Editing a minibinder against a tRNA ligase B5 domain

The surface this binder covers is largely helical and rich in acidic side chains, with nonpolar patches among the charges and loops along its edges. It belongs to the B5 domain of the phenylalanine--tRNA ligase beta subunit from Haemophilus ducreyi. The binder, 70 residues long, meets it with its second and third helices. All structures and outcomes here are model predictions, and experiments might show something different.

Target sequence: PKQPIIRLRRTKLDSVIGHYIEDRLVTDILVRLGLNVTCENDGWIATVPSWRFDLEIEEDLIEEIARIYGYNRIPN

Starting binder, the first working design: NNKEIERRVNKLIEKIKKTIKQNKERADIKAYLLAKQLLRLAAEKGLSKEIYRELMSAKKQLKRILRARQ

Backbone model:
């Protein structure tokens, strides 16, 4: 089976979370999730391991980032 | 204990369902994230199968909506 490729846009991440998380930390979170990550000027390209069938869309990556970063660190 | 948590979760499930009816993109994204959070809470606390079923249903519907907007 193919490994899904998800493009995570910086603008979408910032808009949804409402809080800036620096590129280094975002990349570190995605790598720790087991993703193969390529950084771009305006986002990330993530290749998802086949056992992470819960990661299918951009919003799935955003939720994982928010969860690992810490919901209590994100302002209203 | 679990009764109070379930009451709060059921209230949030109704909020998610209301959001789906309104069909606003940003609200749908936030509802999707909330549904995922509540599913983890439901598994962690061993909440009722009905709550789990409703959350899974809402999550699947929201994912379908979000995919269609890509």
């Amino acid at each position: 089976p193919k490994q899904p490729i998800i493009r995570l846009r910086r603008t979408k991440l910032d808009s949804v979370i409402g809080h800036y998380i620096e590129d280094r930390l975002v990349t570190d979170i995605l790598v720790r999730l087991g993703l193969n990550v390529t950084c771009e000027n305006d986002g990330w390209i993530a290749t998802v391991p086949s056992w992470r069938f819960d990661l299918e869309i951009e919003e799935d990556l955003i939720e994982e980032i928010a969860r690992i970063y810490g919901y209590n660190r994100i302002p209203n | 204990n679990n009764k109070e948590i379930e009451r709060r979760v059921n209230k949030l499930i109704e909020k998610i369902k209301k959001t789906i009816k309104q069909n606003k993109e940003r609200a749908d994204i936030k509802a999707y994230l909330l549904a995922k959070q509540l599913l983890r809470l439901a598994a962690e606390k061993g909440l009722s199968k009905e709550i789990y079923r409703e959350l899974m249903s809402a999550k699947k519907q929201l994912k379908r909506i979000l995919r269609a907007r890509q």

Problem 1. What happens when the binder takes Arg40 to Asp in helix 2 and Gln70 to Leu at its tail?

Solution. The calculation strongly disfavors this mutant and cannot place it reliably on the target. Arg40 forms salt bridges with target Glu63 and Glu64, despite lying against the target's positive Arg67, while Gln70 only grazes target Ile57. Aspartate probably turns attraction to the glutamates into repulsion, although the edits are not tested separately.

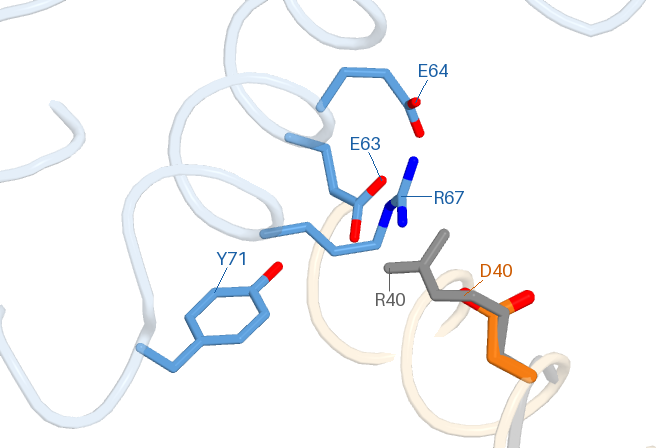
Arg40 to Asp is overlaid on the earlier pose near target Glu63, Glu64, Arg67 and Tyr71, with the old side chain gray, the new orange and target residues blue. Each close-up shows one of several predicted models, with close polar atoms joined by dashes; the text follows the consensus of the predictions, so the two can differ.

Problem 2. How does the binder fare with Leu33 to Asn in helix 2 and Arg67 to Val in helix 3?

Solution. The pair is strongly disfavored, and no dependable complex emerges. Leu33 rests against target Glu63, and binder Arg67 pairs with target Glu56 while touching Ile57. One edit makes a nonpolar contact polar and the other removes a charge, so either could be responsible.

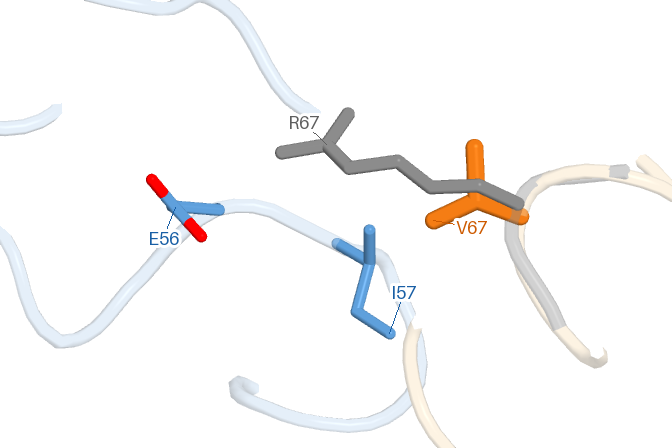
Arg67 to Val is overlaid on the earlier pose beside target Glu56 and Ile57.

Problem 3. What follows from Ile29 to Ser in helix 2 together with Leu66 to Ile in helix 3?

Solution. This mutant is favored by the calculation and becomes the working design. Where Ile29 lies against target Val16 and Glu59, Ser29 hydrogen bonds to Lys12 and Glu59. Ile66 keeps leucine's contacts with target Ile57 and Glu59. Nearby, binder Glu25 gains a salt bridge to target Lys12, and Leu33 reaches target Val16 and Glu59, while binder Arg26 and Lys30 lose hydrogen bonds to the target backbone. A small hydroxyl plausibly suits its charged neighbors, but the gain belongs to the pair of edits.

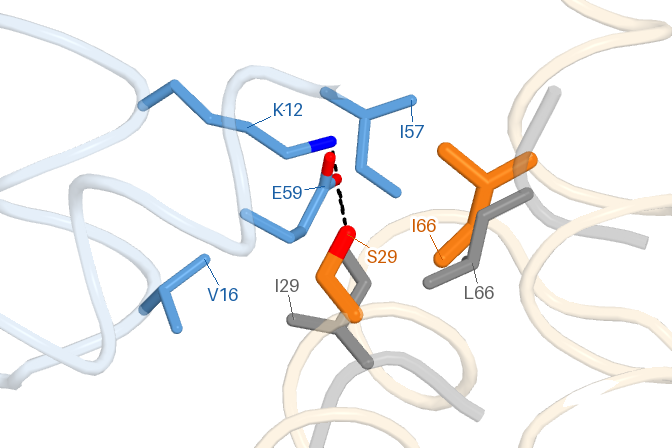
Ile29 to Ser and Leu66 to Ile appear with target Lys12, Val16, Ile57 and Glu59.

Problem 4. What is the effect of Tyr32 to Met in helix 2?

Solution. It is heavily disfavored. Tyr32 spans target Ile57, Glu59 and Asp60 and hydrogen bonds to Asp60, whereas methionine touches Glu59 and Glu63. Binder Lys36 also loses its salt bridge to target Asp60, and new contacts from binder Lys59 and Lys63 do not compensate. The ring and its hydroxyl seem to organize this region.

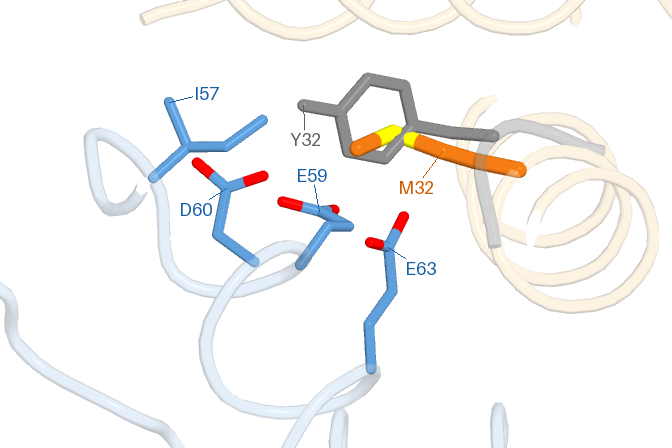
Tyr32 to Met is shown with target Ile57, Glu59, Asp60 and Glu63.

Problem 5. How does the calculation treat Leu33 to Tyr in helix 2?

Solution. It disfavors the edit by a wide margin, leaving the binder's position uncertain. In the working design, Leu33 sits among target Val16, Glu59, Ile62 and Glu63. That hollow is probably too tight for an aromatic ring tipped with a hydroxyl.

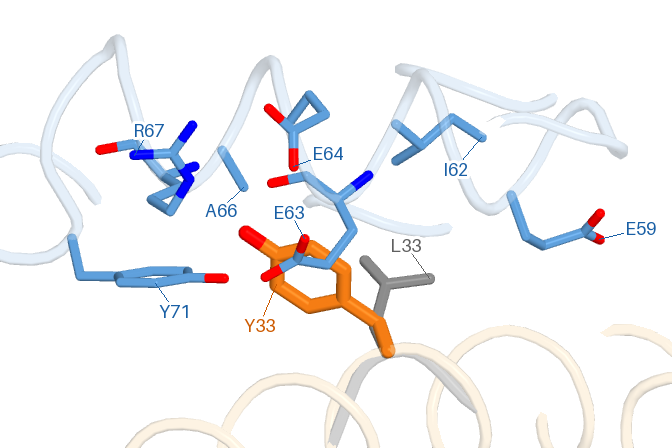
Leu33 to Tyr is overlaid on the earlier pose near target Glu59, Ile62, Glu63, Ala66 and their neighbors.

Problem 6. What does Leu33 to Val do at the same site?

Solution. Valine is favored and joins the working design. It touches the same target residues as leucine: Val16, Glu59, Ile62 and Glu63. Elsewhere, binder Gln37 loses contact with target Tyr71. The contacts alone do not explain the gain, though a shorter nonpolar side chain may fit with less strain.

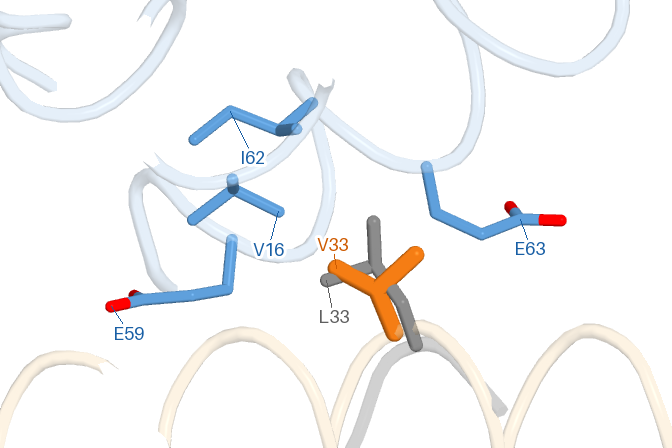
Leu33 to Val appears among target Val16, Glu59, Ile62 and Glu63.

Problem 7. What comes of combining Lys30 to Trp in helix 2 with Arg67 to Tyr in helix 3?

Solution. The calculation disfavors the combination. Lys30 leans on target Val16, which the larger tryptophan hardly reaches. Tyr67 stays against target Ile57 but gives up arginine's salt bridge to Glu56, and binder Lys63 slips off target Ile57. Losses at either site could account for the result.

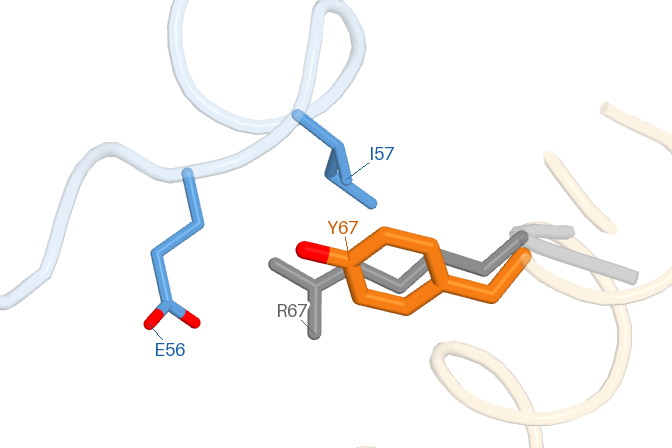
Arg67 to Tyr is shown beside target Glu56 and Ile57.

Problem 8. How does Ser29 to Val in helix 2 compare with the working design?

Solution. It is strongly disfavored, with no trustworthy placement on the target. Valine cannot make serine's hydrogen bonds to target Lys12 and Glu59, which likely contributes. The starting design has a modelled interface with isoleucine here, however, so the missing hydroxyl may not be the whole explanation.

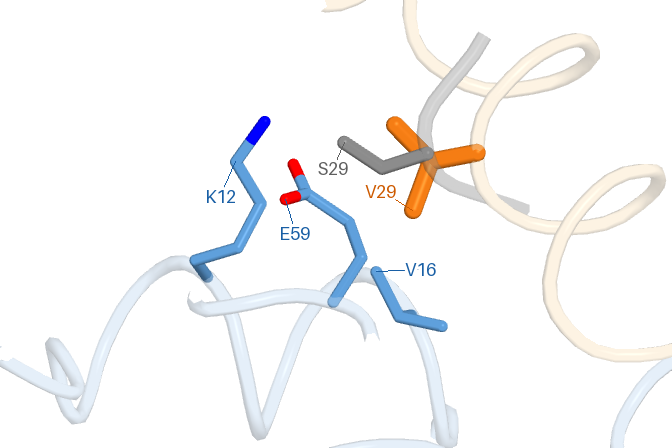
Ser29 to Val appears with target Lys12, Val16 and Glu59.

Problem 9. What happens when helix 3 takes both Ile66 to Asn and Arg67 to Ile?

Solution. The mutant is sharply disfavored, and its docking is unresolved. Both original residues cover target Ile57, with Ile66 also touching target Glu59 and binder Arg67 pairing with target Glu56. Lost nonpolar cover, the lost charge or both may be the cause.

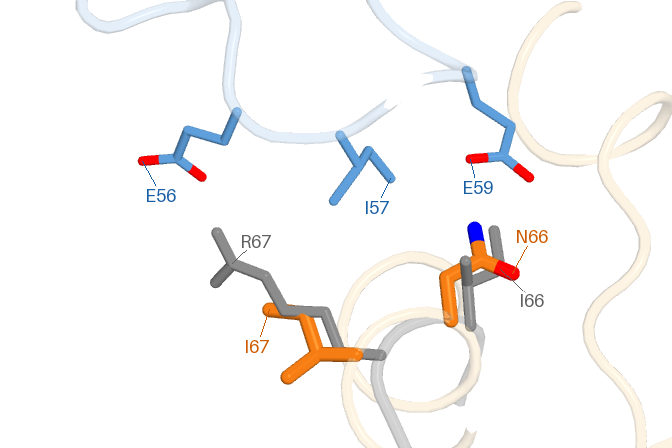
Ile66 to Asn and Arg67 to Ile are overlaid on the earlier pose near target Glu56, Ile57 and Glu59.

Problem 10. What does Lys15 to Arg in the binder's helix 1 do?

Solution. The calculation is essentially indifferent, so lysine stays. Neither side chain keeps a lasting contact with the target, and exchanging one positive residue for another away from the interface would be expected to matter little.

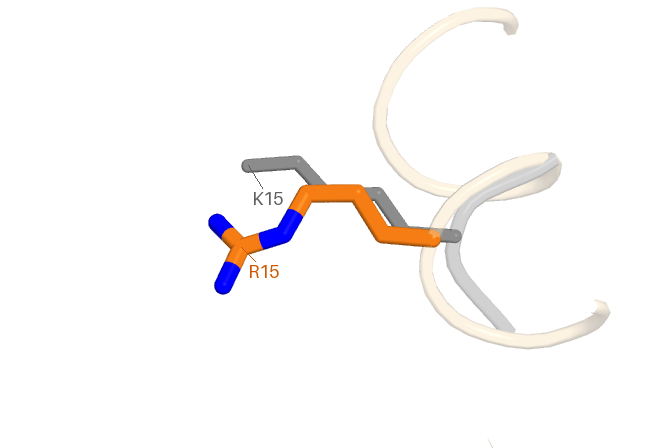
Lys15 to Arg is shown with no target residue near enough to draw.

Problem 11. How does Ile66 to Met in helix 3 fare?

Solution. It is disfavored by the calculation. Isoleucine touches both Ile57 and Glu59 on the target, while methionine retains only Glu59. Since both side chains are nonpolar, shape is the likely difference, with a branched one covering target Ile57 better than a flexible straight one.

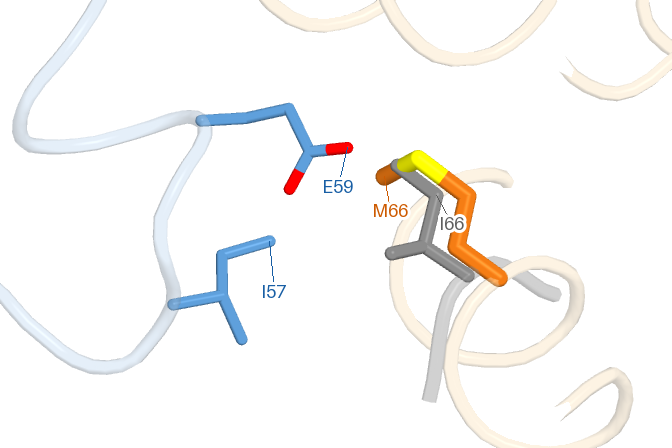
Ile66 to Met appears beside target Ile57 and Glu59.

Problem 12. What is the result of Glu25 to Phe in helix 2?

Solution. The mutant comes out about level and is not kept. Glu25 forms a salt bridge with target Lys12, whereas phenylalanine finds no regular partner, and binder Arg26 leaves target Ser15. Meanwhile binder Leu38 and Leu41 meet target Ile74, and binder Leu12 meets target Pro75. These gains may offset the losses.

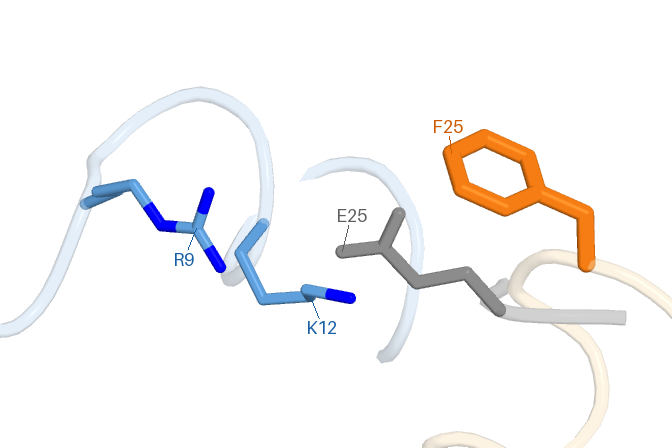
Glu25 to Phe is shown with target Arg9 and Lys12.

Problem 13. What follows from Val33 to His and Gln37 to Lys, both in helix 2?

Solution. The calculation strongly disfavors them and settles on no credible complex. Val33 nestles among target Val16, Glu59, Ile62 and Glu63, while Gln37 only brushes target Glu63 and Ala66. A polar ring may crowd valine's site, as suspected for tyrosine, but the lysine's share is unknown.

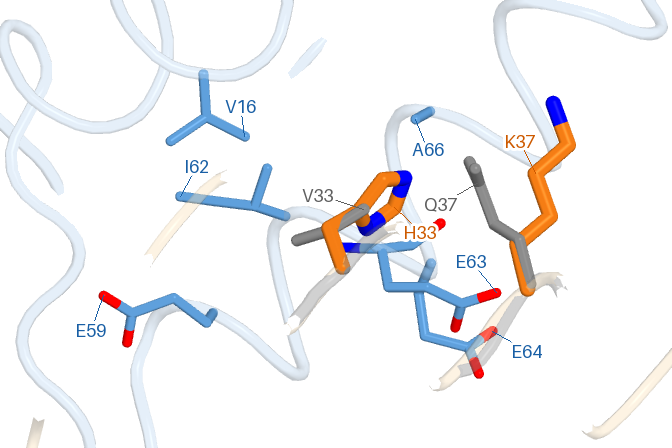
Val33 to His and Gln37 to Lys are overlaid on the earlier pose near target Val16, Glu59, Ile62, Glu63, Glu64 and Ala66.

Problem 14. What about Val33 to Gln on its own?

Solution. Glutamine is heavily disfavored, and the binder cannot be positioned with confidence. The edit puts a longer, polar side chain where valine meets target Val16 and Ile62. Burying an amide without suitable hydrogen bond partners is costly, which supports the inference that this site prefers a compact hydrocarbon.

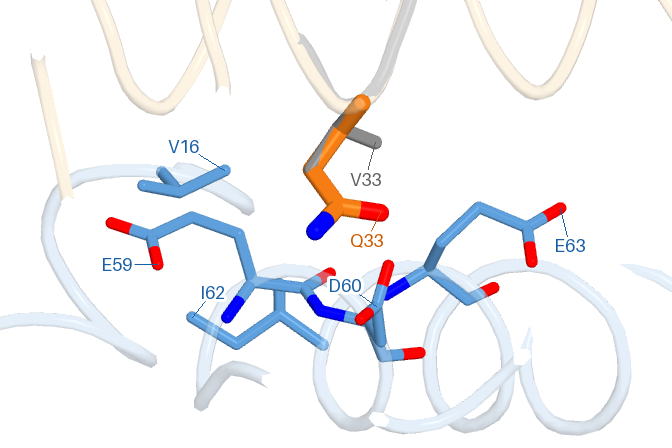
Val33 to Gln is overlaid on the earlier pose among target Val16, Glu59, Asp60, Ile62 and Glu63.

Problem 15. How does the design respond to Ile66 to His in helix 3?

Solution. This mutant is disfavored by a large margin. Isoleucine's packing against target Ile57 and Glu59 dwindles to a faint touch on Glu59. A flat, polar ring appears to be a poor substitute for a branched aliphatic group here.

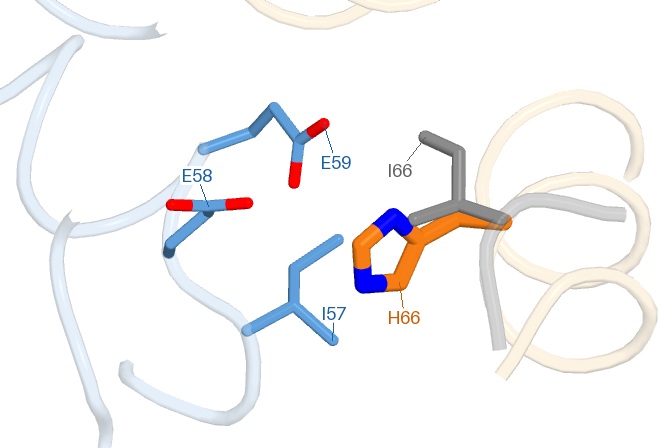
Ile66 to His appears with target Ile57, Glu58 and Glu59.

Problem 16. What do Arg26 to His in helix 2 and Arg67 to Leu in helix 3 do together?

Solution. The calculation shows no clear preference, and the working design stands. His26 keeps arginine's contact with target Ser15 and adds a hydrogen bond to it. Leu67 still covers target Ile57 but cannot form the salt bridge to Glu56. Either that bridge is dispensable or the new bond makes up for it.

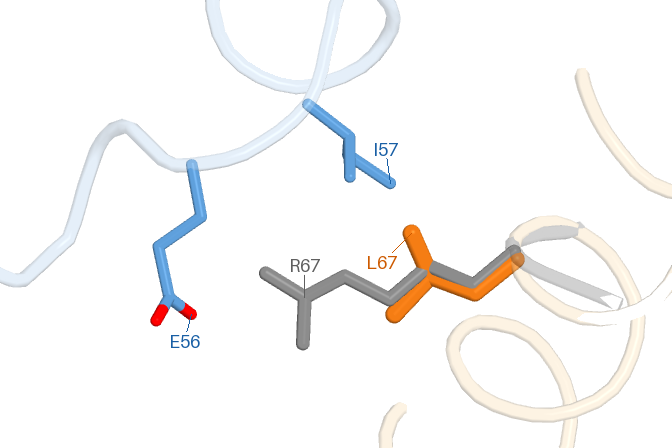
Arg67 to Leu is shown next to target Glu56 and Ile57.

Problem 17. What is the effect of Lys30 to Tyr in helix 2?

Solution. It is neither favored nor disfavored, and lysine remains. Tyrosine only skims target Val16, where lysine makes fuller contact, suggesting that this contact contributes little to predicted binding.

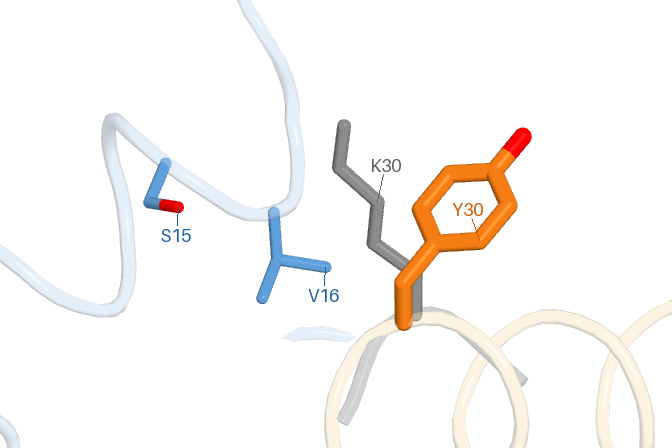
Lys30 to Tyr appears beside target Ser15 and Val16.

Problem 18. How does helix 3 fare with Ile66 to His and Arg67 to Leu combined?

Solution. The pair is strongly disfavored by the calculation. Here His66 does reach target Ile57 and hydrogen bonds to Glu59. Leu67, however, loses the bridge to target Glu56 and scarcely meets Ile57, which binder Lys63 also leaves. Histidine alone already carries a large penalty, so it is the likelier cause despite its new bond.

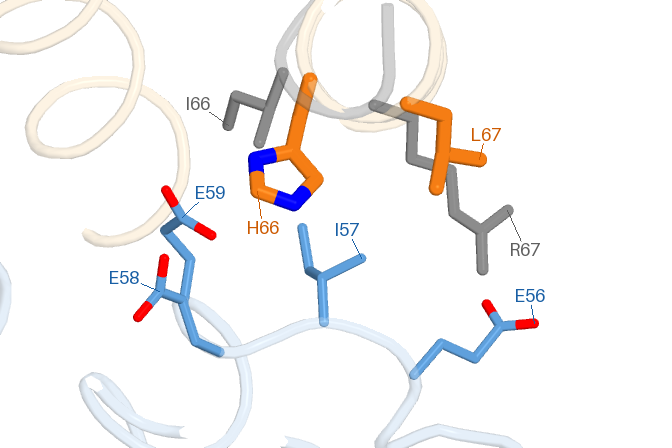
Ile66 to His and Arg67 to Leu are shown with target Glu56, Ile57, Glu58 and Glu59.

Problem 19. What happens with Arg26 to Glu in helix 2?

Solution. The calculation favors this edit, and it enters the working design. Glutamate keeps arginine's contact with target Ser15 and adds a hydrogen bond, while binder Gln37 gains contact with target Ile74. Histidine also bonds to Ser15 in a paired mutant that brings no gain, so the charge reversal may matter as well, perhaps because target Lys12 lies a helical turn from Ser15.

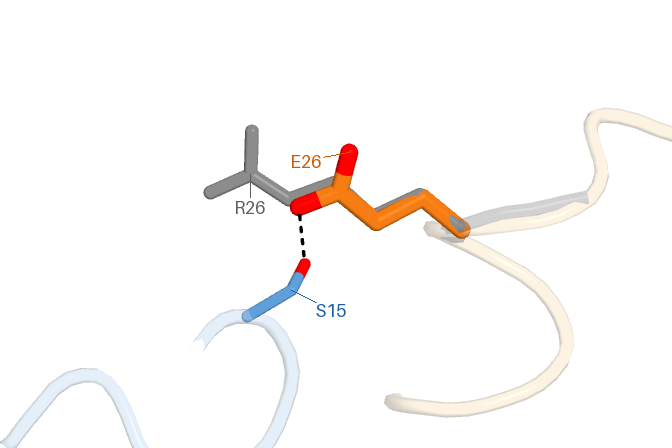
Arg26 to Glu appears beside target Ser15.

The best design overall carries Arg26 to Glu, Ile29 to Ser, Leu33 to Val and Leu66 to Ile. It is strongly favored over the start, and its interface is predicted with confidence.

Final sequence: NNKEIERRVNKLIEKIKKTIKQNKEEADSKAYVLAKQLLRLAAEKGLSKEIYRELMSAKKQLKRIIRARQ

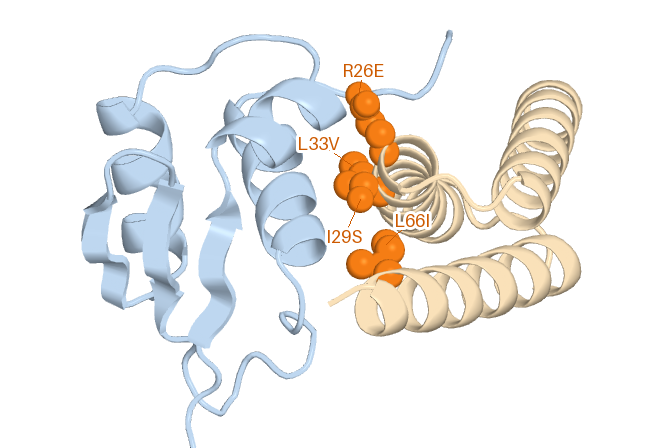
The whole final complex shows the target in pale blue and the binder in pale orange, with side chains that differ from the start as orange spheres.

Against this target, the predictions favor compact nonpolar contacts bordered by matched polar groups. On binder helix 2, that means valine at 33 against target Val16 and Ile62, tyrosine at 32 bonding to target Asp60, serine at 29 between target Lys12 and Glu59, and glutamate at 26 beside target Ser15. On helix 3, it means a branched aliphatic residue at 66 over target Ile57.

The favored design also faces the acidic surface with positive charges: binder Lys36 meets target Asp60, binder Arg40 meets target Glu63 and Glu64, and binder Lys63 and Arg67 meet target Glu56, though none is tested alone. Binder positions 15, 25 and 30 each tolerate a substitution. The predictions argue against polar or aromatic residues at 33, histidine or methionine at 66, methionine at 32, valine at 29 and, less certainly, an acid at 40.